The target is a cysteine proteinase inhibitor from a flowering plant (Mesangiospermae).

Target sequence: MLQAVATNDPVVQDAADHAVKTIQQRSNSLLPYELKEIVHANAEVLEDFAKLNMVLKVKRGDKEEKFEVEVHHKNEGTYHVNHMEQDHS

Starting nanobody, numbered sequentially along the chain: QVQLVESGGGLVQPGGSLRLSCAASGFTISTYDMGWYRQAPGKQRELVARFDTGGSTNYADSVKGRFTISGDNAKNTVYLQMNSLKPEDTAVYYCNAVRRISSNPLLAFEYWGQGTQVTVSS

Predicted complex (target, then binder):
Amino acid sequence: MLQAVATNDPVVQDAADHAVKTIQQRSNSLLPYELKEIVHANAEVLEDFAKLNMVLKVKRGDKEEKFEVEVHHKNEGTYHVNHMEQDHS
Amino acid sequence: QVQLVESGGGLVQPGGSLRLSCAASGFTISTYDMGWYRQAPGKQRELVARFDTGGSTNYADSVKGRFTISGDNAKNTVYLQMNSLKPEDTAVYYCNAVRRISSNPLLAFEYWGQGTQVTVSS
Repeated sequence: MLQAVATNDPVVQDAADHAVKTIQQRSNSLLPYELKEIVHANAEVLEDFAKLNMVLKVKRGDKEEKFEVEVHHKNEGTYHVNHMEQDHS
Repeated sequence: QVQLVESGGGLVQPGGSLRLSCAASGFTISTYDMGWYRQAPGKQRELVARFDTGGSTNYADSVKGRFTISGDNAKNTVYLQMNSLKPEDTAVYYCNAVRRISSNPLLAFEYWGQGTQVTVSS
């Protein structure tokens, strides 16, 4: 069952930072992506990983972009972006 | 697949010693709070010994000075050295691993082993 998690929680911040690195890595942009805001976060602990669903506002140059991400916090302590989608609405 | 497998239990006379092992797979013990609990027939499960990732240890008063918890990261195994055993130490001993991932206490990985029987009898 997904649980709301405070956006200032270190696990949420770490997962968001990882997601921004993944966004940067997948882009062909020479401009850096910077995390501007974690809009909200939910988490659920499964047997082998915790699933974190987040909505992120990022900045690339002058532009603000919004992403919906699902990040897995593996039981060994690493993060993996399972899904991300840019919100164009 | 996460597993905790206890071993080393058995029958021992009062005053004797045993060393319990808890072999972990599917995670690295150095990133978890690791512990031993025990449950005697008709009693609730109780903490015996625990260490956290910061190196702090905690022992039940009834075992202080007699039991020692330790870990071997290379073997991914946690031990309980039990000395000066008494009949009241008779119980099933369980290995436990916990990793909290958030200040929300519901968000934690927690695993239990199957248990190993320790019987202290003359």

All structures and outcomes here are computed, with predicted complexes judged at their interface, and none is measured.

## Design 1: position 26

Does asparagine in place of the binder's Gly26, in CDR1, disrupt association with the target?

Prediction: No, association is essentially unaffected. Glycine's backbone hydrogen-bonds to target Asn75, whereas asparagine finds no steady partner. Binder Tyr32 gains a bond to Asn75, perhaps compensating, while Leu107 leaves target Ala43 and Val45. The starting nanobody remains the template, the best design so far and the base for further edits.

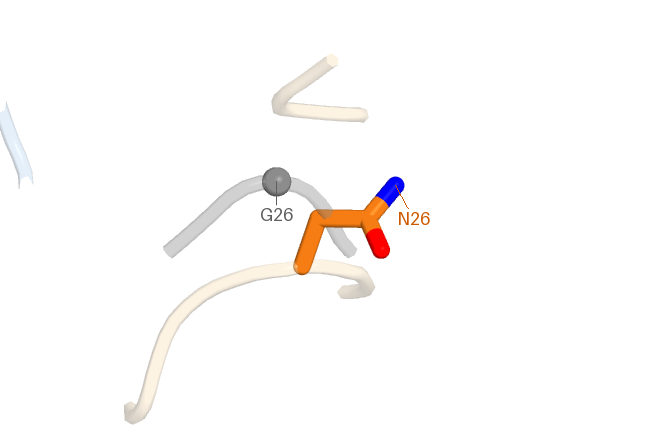
Asparagine in place of Gly26, with no target residue near enough to draw; close-ups show old side chains gray, new ones orange and target residues blue. Only one of the repeated predictions is pictured each time, with dashes for its possible hydrogen bonds; the text follows the consensus of the predictions, so the two can differ.

## Design 2: positions 27 and 99

Do histidine in place of Phe27 (CDR1) and glutamine in place of Arg99 (CDR3) improve complementarity?

Prediction: No, binding is about the same. Both old residues only graze the target, as does the histidine. Glutamine bonds to the backbone of target Asn75, but binder Tyr111 loses its bond to Glu47 and Leu107 loses its packing. Neither edit is kept.

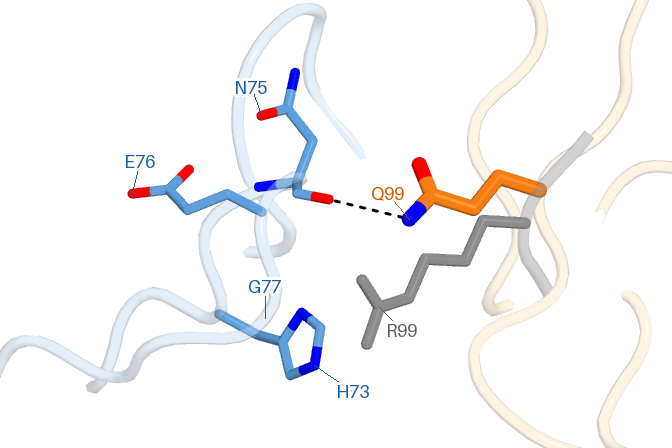
Glutamine in place of Arg99, beside target His73, Asn75, Glu76 and Gly77.

## Design 3: positions 99 and 107

Which binds more tightly, the template or a design with tyrosine in place of Arg99 and methionine in place of Leu107, both in CDR3?

Prediction: The template does. Arg99 lies lightly against target His73 and Asn75 to Gly77, and Leu107 rests on Ala43 and Val45. The edited design cannot be placed reliably, so neither residue can be singled out.

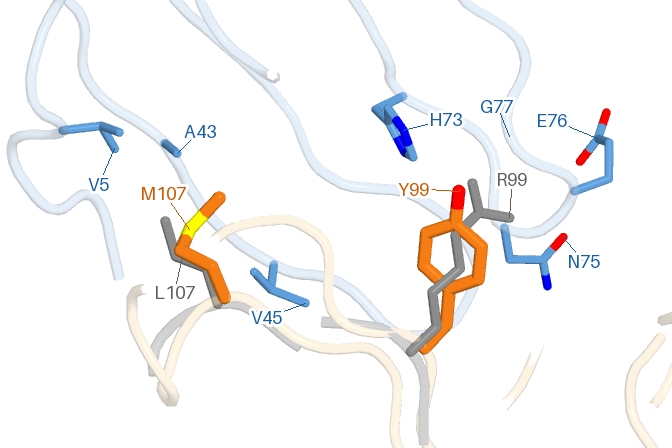
Tyrosine in place of Arg99 and methionine in place of Leu107, with target Ala43, Val45, His73 and Asn75.

## Design 4: positions 102 and 106

Do glycine in place of Ser102 and phenylalanine in place of Leu106, both in CDR3, disrupt association?

Prediction: No, association is strongly promoted. Glycine gives up serine's hydrogen bond to target Asp9. Leucine reached only Gln3, but phenylalanine also covers Val5 and Ala43. Binder Phe109 adds contact with Asp48, while Leu107 eases off Ala43 and Val45. The broad ring plausibly buries more nonpolar surface and glycine may let the loop settle, though their shares cannot be separated. This becomes the template.

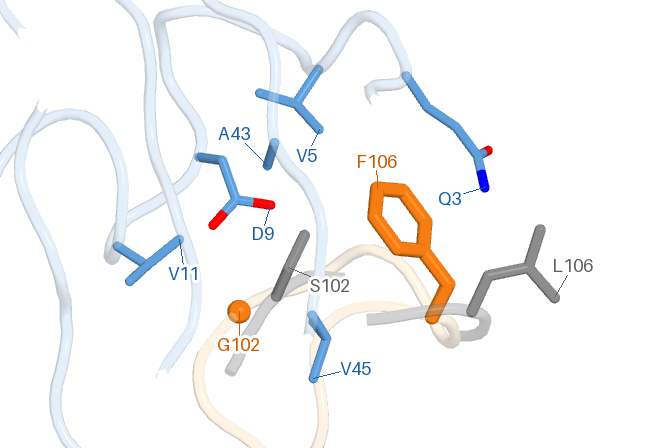
Glycine in place of Ser102 and phenylalanine in place of Leu106, with target Gln3, Val5, Asp9 and Ala43.

## Design 5: positions 103 and 108

Do valine in place of Ser103 and tryptophan in place of Ala108, both in CDR3, improve complementarity?

Prediction: No, binding worsens greatly. Valine retains the backbone bond to target Asp9 and adds packing on Asp9 and Pro10. Tryptophan, like alanine, only brushes Val45. Elsewhere, binder Arg99 loses a bond to Asn75 and Phe109 leaves Asp48, so the added bulk may unsettle the loop.

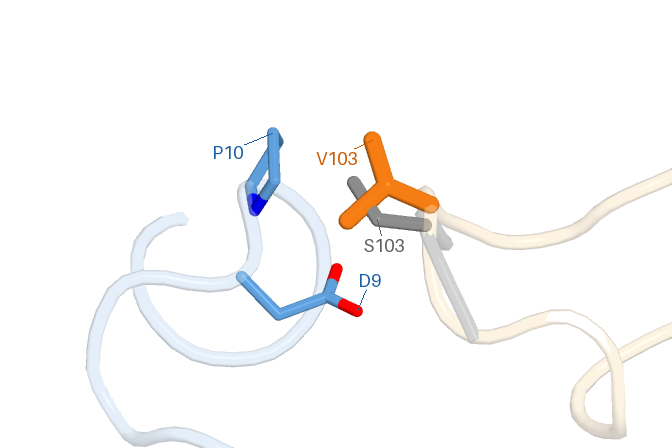
Valine in place of Ser103, beside target Asp9 and Pro10.

## Design 6: position 109

Which binds more tightly, the template or a design with leucine in place of Phe109 in CDR3?

Prediction: The template, by a wide margin. Phe109 nestles among target Val45, Asp48, Phe49, Ala50, His73, Lys74 and Asn75. With leucine, no dependable pose emerges. Hydrophobicity alone seems insufficient here, where a large, flat ring spans several strand and loop residues.

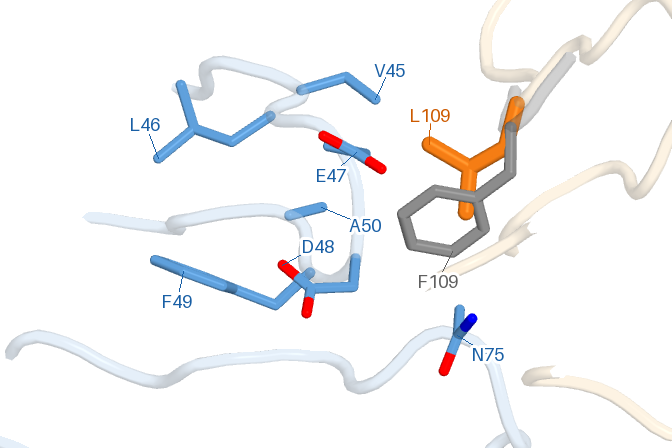
Leucine in place of Phe109, laid onto the template's pose near target Val45, Asp48, Phe49, Ala50 and Asn75.

## Design 7: position 99

Does lysine in place of Arg99 in CDR3 disrupt association?

Prediction: No, association is about the same. Arginine bonds to the backbone of target Asn75 and Glu76. Lysine keeps the positive charge and the Asn75 bond, and binder Val2 gains a backbone bond to Glu47. Either long donor appears adequate. The template stands.

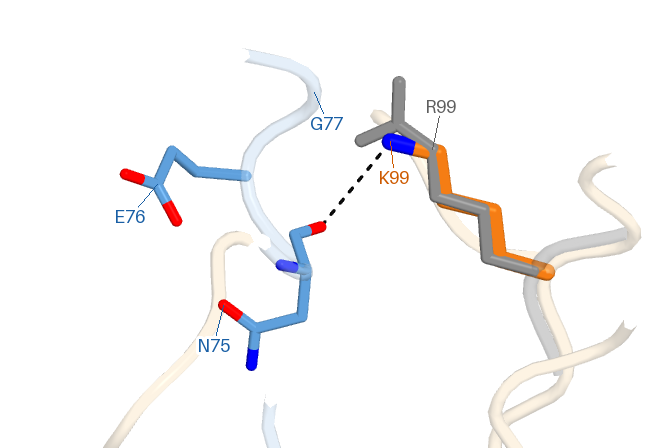
Lysine in place of Arg99, beside target Asn75, Glu76 and Gly77.

## Design 8: position 106

Does histidine in place of Phe106 in CDR3 improve complementarity?

Prediction: No, binding worsens. Phenylalanine covers target Gln3, Val5 and Ala43, but the smaller, polar ring merely skims Gln3. Binder Leu107 returns to Ala43 and Val45 and Ser103 gains a bond to Asp9, while Phe109 leaves Asp48. This patch appears to favor a broad nonpolar side chain.

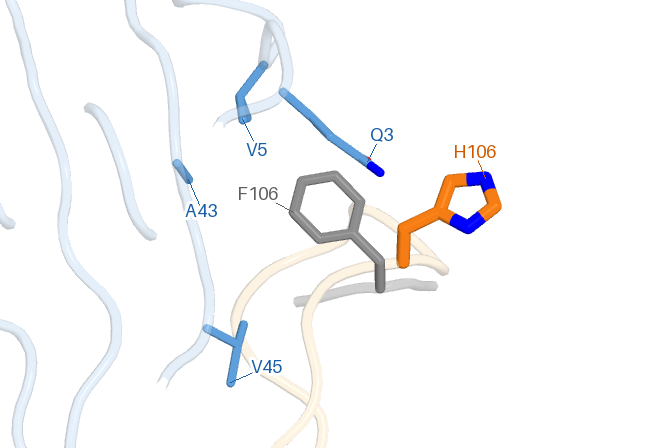
Histidine in place of Phe106, with target Gln3, Val5, Ala43 and Val45.

## Design 9: positions 107 and 109

Which binds more tightly, the template or a design with arginine in place of Leu107 and leucine in place of Phe109, both in CDR3?

Prediction: The template, by far. Leu107 lightly touches a mostly nonpolar patch including target Val5, Val11, Ala43 and Val45, and the edited design has no trustworthy pose. Leucine at 109 does as much alone, so arginine's effect is unknown.

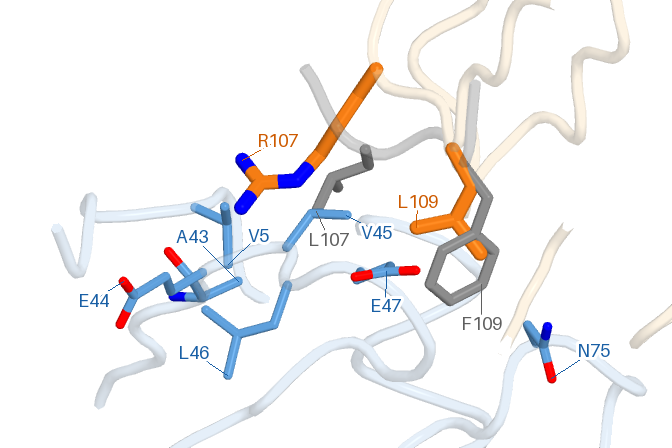
Arginine in place of Leu107 and leucine in place of Phe109, laid onto the template's pose near target Val5, Ala43, Val45 and Asn75.

## Design 10: positions 101 and 111

Do serine in place of Ile101 and threonine in place of Tyr111, both in CDR3, disrupt association?

Prediction: Yes, severely. Ile101 sits against target Val11 and His73. Tyr111 lies on Glu47 and bonds to its backbone and to Asn75. The shorter replacements probably cannot reach as far, but without a credible pose their separate costs are unclear.

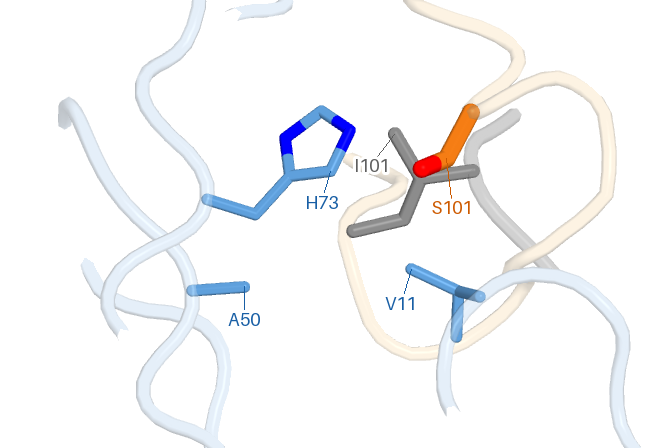
Serine in place of Ile101, laid onto the template's pose near target Val11, Ala50 and His73.

## Design 11: positions 104 and 107

Do threonine in place of Asn104 and tyrosine in place of Leu107, both in CDR3, improve complementarity?

Prediction: No, binding is much worse. Asn104 only grazes target Asp9, Leu107 is also in light contact, and the edited design cannot be positioned reliably. Those slight contacts do not explain the loss, although crowding or an altered loop shape could.

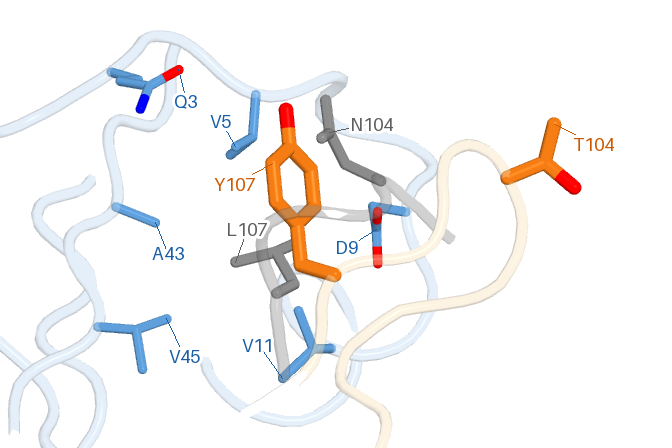
Threonine in place of Asn104 and tyrosine in place of Leu107, laid onto the template's pose near target Val5, Asp9, Val11 and Val45.

## Design 12: positions 101 and 109

Which binds more tightly, the template or a design with phenylalanine in place of Ile101 and leucine in place of Phe109, both in CDR3?

Prediction: The template, by a large margin. No reliable pose appears. A ring at 101, where isoleucine meets target Val11 and His73, does not make up for the ring removed at 109, and its own effect stays hidden.

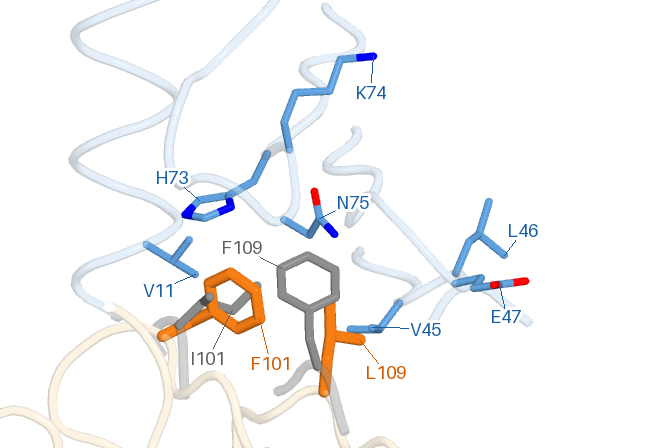
Phenylalanine in place of Ile101 and leucine in place of Phe109, laid onto the template's pose near target Val11, Val45, His73 and Asn75.

## Design 13: position 102

Does tyrosine in place of Gly102 in CDR3 disrupt association?

Prediction: Yes, strongly. Glycine just brushes target Asp9 and Val11. Tyrosine packs against Val5, Val11, Val12, Ala43, Ala50 and Leu52 and bonds to His73, but the binder shifts. Its Gly26 and Tyr32 lose their bonds to Asn75, and Ile101 trades Val11 for Val45. The ring seems to win local contacts at the expense of the overall fit.

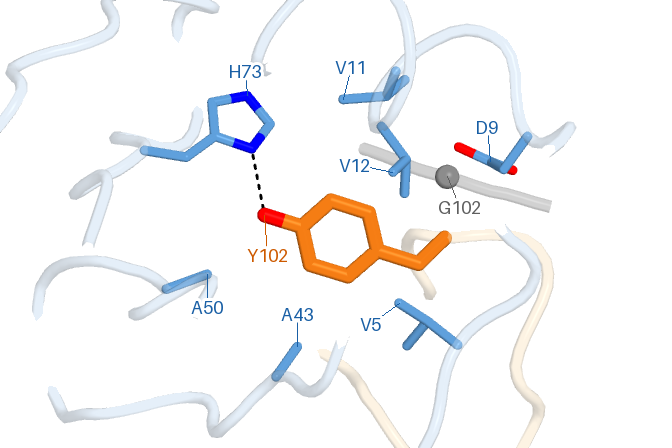
Tyrosine in place of Gly102, among target Val5, Val11, Val12, Ala43, Ala50 and His73.

## Design 14: positions 99 and 108

Do lysine in place of Arg99 and lysine in place of Ala108, both in CDR3, improve complementarity?

Prediction: Yes, binding improves. Lys99 keeps one of arginine's backbone partners, target Asn75, and Lys108 only skims Val45, as alanine did. Lys99 alone was neutral, which points to Lys108 or the combination. The contacts do not explain the gain, though extra positive charge may suit this acidic surface. Both edits enter the template.

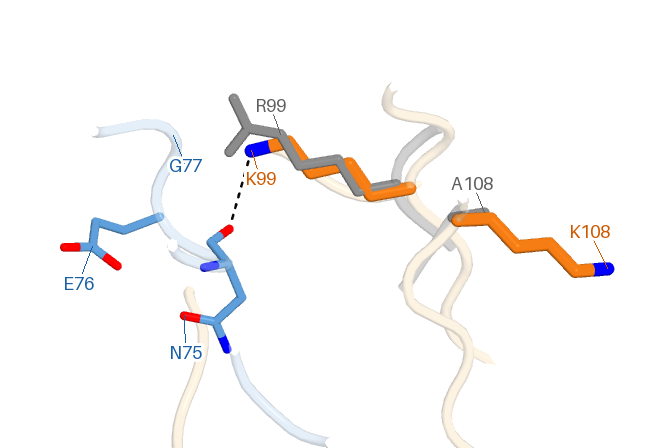
Lysines in place of Arg99 and Ala108, with target Asn75, Glu76 and Gly77.

## Design 15: positions 99 and 111

Which binds more tightly, the template or a design with leucine in place of Lys99 and serine in place of Tyr111, both in CDR3?

Prediction: The template, by far. Leucine's side chain cannot supply lysine's bond to target Asn75, and serine is probably too short to bridge Glu47 and Asn75 as tyrosine does. No convincing pose forms, and either edit could be responsible.

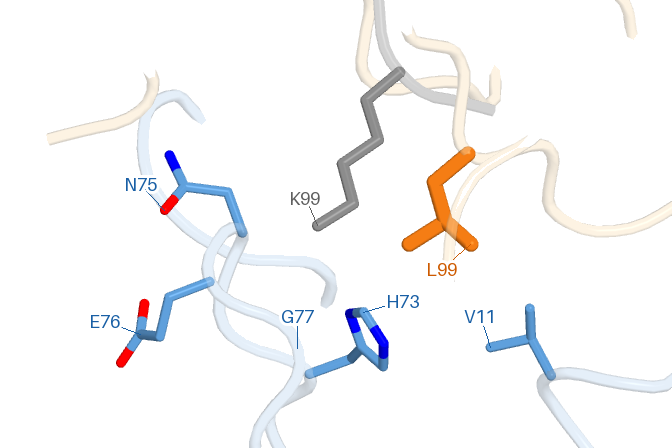
Leucine in place of Lys99, near target His73, Asn75 and Glu76.

## Design 16: position 103

Does glutamate in place of Ser103 in CDR3 disrupt association?

Prediction: Yes, association weakens. The backbone bond to target Asp9 survives and glutamate packs on Pro10, but two negative charges now sit close together. Their repulsion is a likely cause. Binder Leu107 also leaves Val5, and Phe109 leaves Asp48.

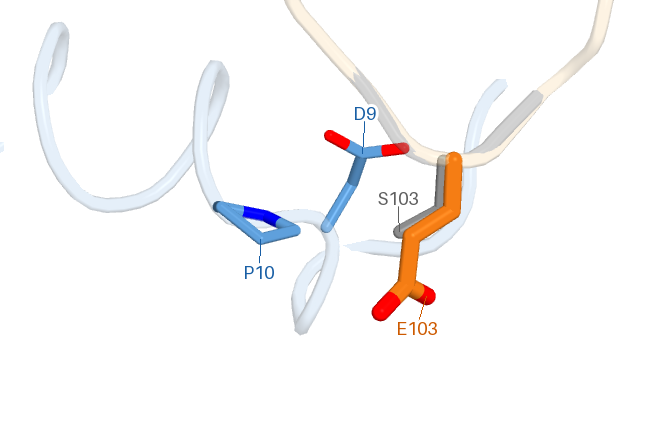
Glutamate in place of Ser103, beside target Asp9 and Pro10.

## Design 17: position 32

Does phenylalanine in place of Tyr32 in CDR1 improve complementarity?

Prediction: Yes, binding improves. Tyrosine bonds to the backbone of target Asn75, whereas phenylalanine, lacking the hydroxyl, makes only glancing contact. Losing a bond does not explain a gain, but the hydroxyl may be dispensable because binder Gly26, Lys99 and Tyr111 also engage Asn75. This becomes the template.

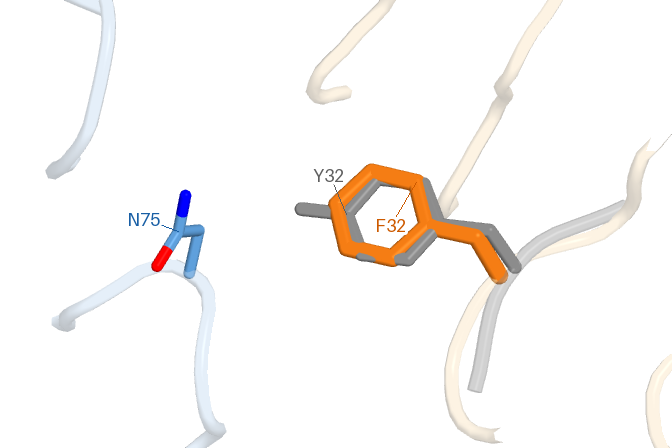
Phenylalanine in place of Tyr32, beside target Asn75.

## Design 18: position 103

Which binds more tightly, the template or a design with threonine in place of Ser103 in CDR3?

Prediction: Neither; they look equivalent. Threonine keeps the backbone bond to target Asp9 and adds a side-chain bond, while binder Asn104 loses its backbone bond to the same residue. The exchange appears even, and serine stays.

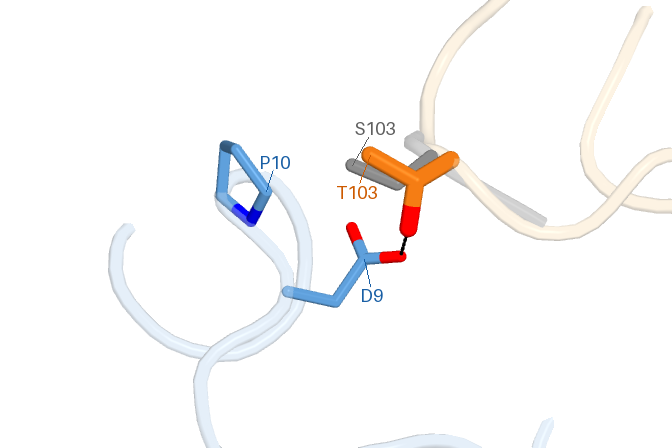
Threonine in place of Ser103, beside target Asp9 and Pro10.

## What the target wants

The best overall is design 17, which carries Phe32, Lys99, Gly102, Phe106 and Lys108. Its modelled interface is confident, and it is predicted to bind far better than the starting nanobody.

Final sequence: QVQLVESGGGLVQPGGSLRLSCAASGFTISTFDMGWYRQAPGKQRELVARFDTGGSTNYADSVKGRFTISGDNAKNTVYLQMNSLKPEDTAVYYCNAVKRIGSNPFLKFEYWGQGTQVTVSS

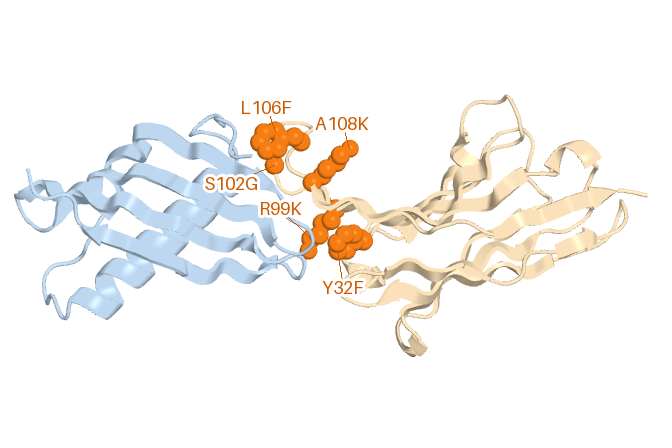
The final complex, with the target pale blue, the binder pale orange and side chains that differ from the start as orange spheres.

The predictions favor an interface carried by CDR3, with two phenylalanines: binder Phe109 against target Val45, Asp48, Phe49, Lys74 and Asn75, and Phe106 across Gln3, Val5 and Ala43. Binder Ile101 and Leu107 add nonpolar contact with His73 and Val5, and Tyr111 links Glu47 to Asn75. These three were edited only in pairs, always unfavorably, so keeping them is the cautious choice.

Around that core, the predictions favor glycine at binder position 102, serine or threonine at 103, a long hydrogen-bond donor at 99, lysine at 108 alongside Lys99, and phenylalanine at 32. The binder's backbone supplies further bonds, from Ser103 and Asn104 to target Asp9, from Gly26 to Asn75, and from Gln1 and Val2 to Glu47.

They disfavor leucine at 109, histidine at 106, a bulky ring at 102, and a negative charge at 103 next to target Asp9. Extra contacts appear worthwhile only when the rest of the binder stays seated.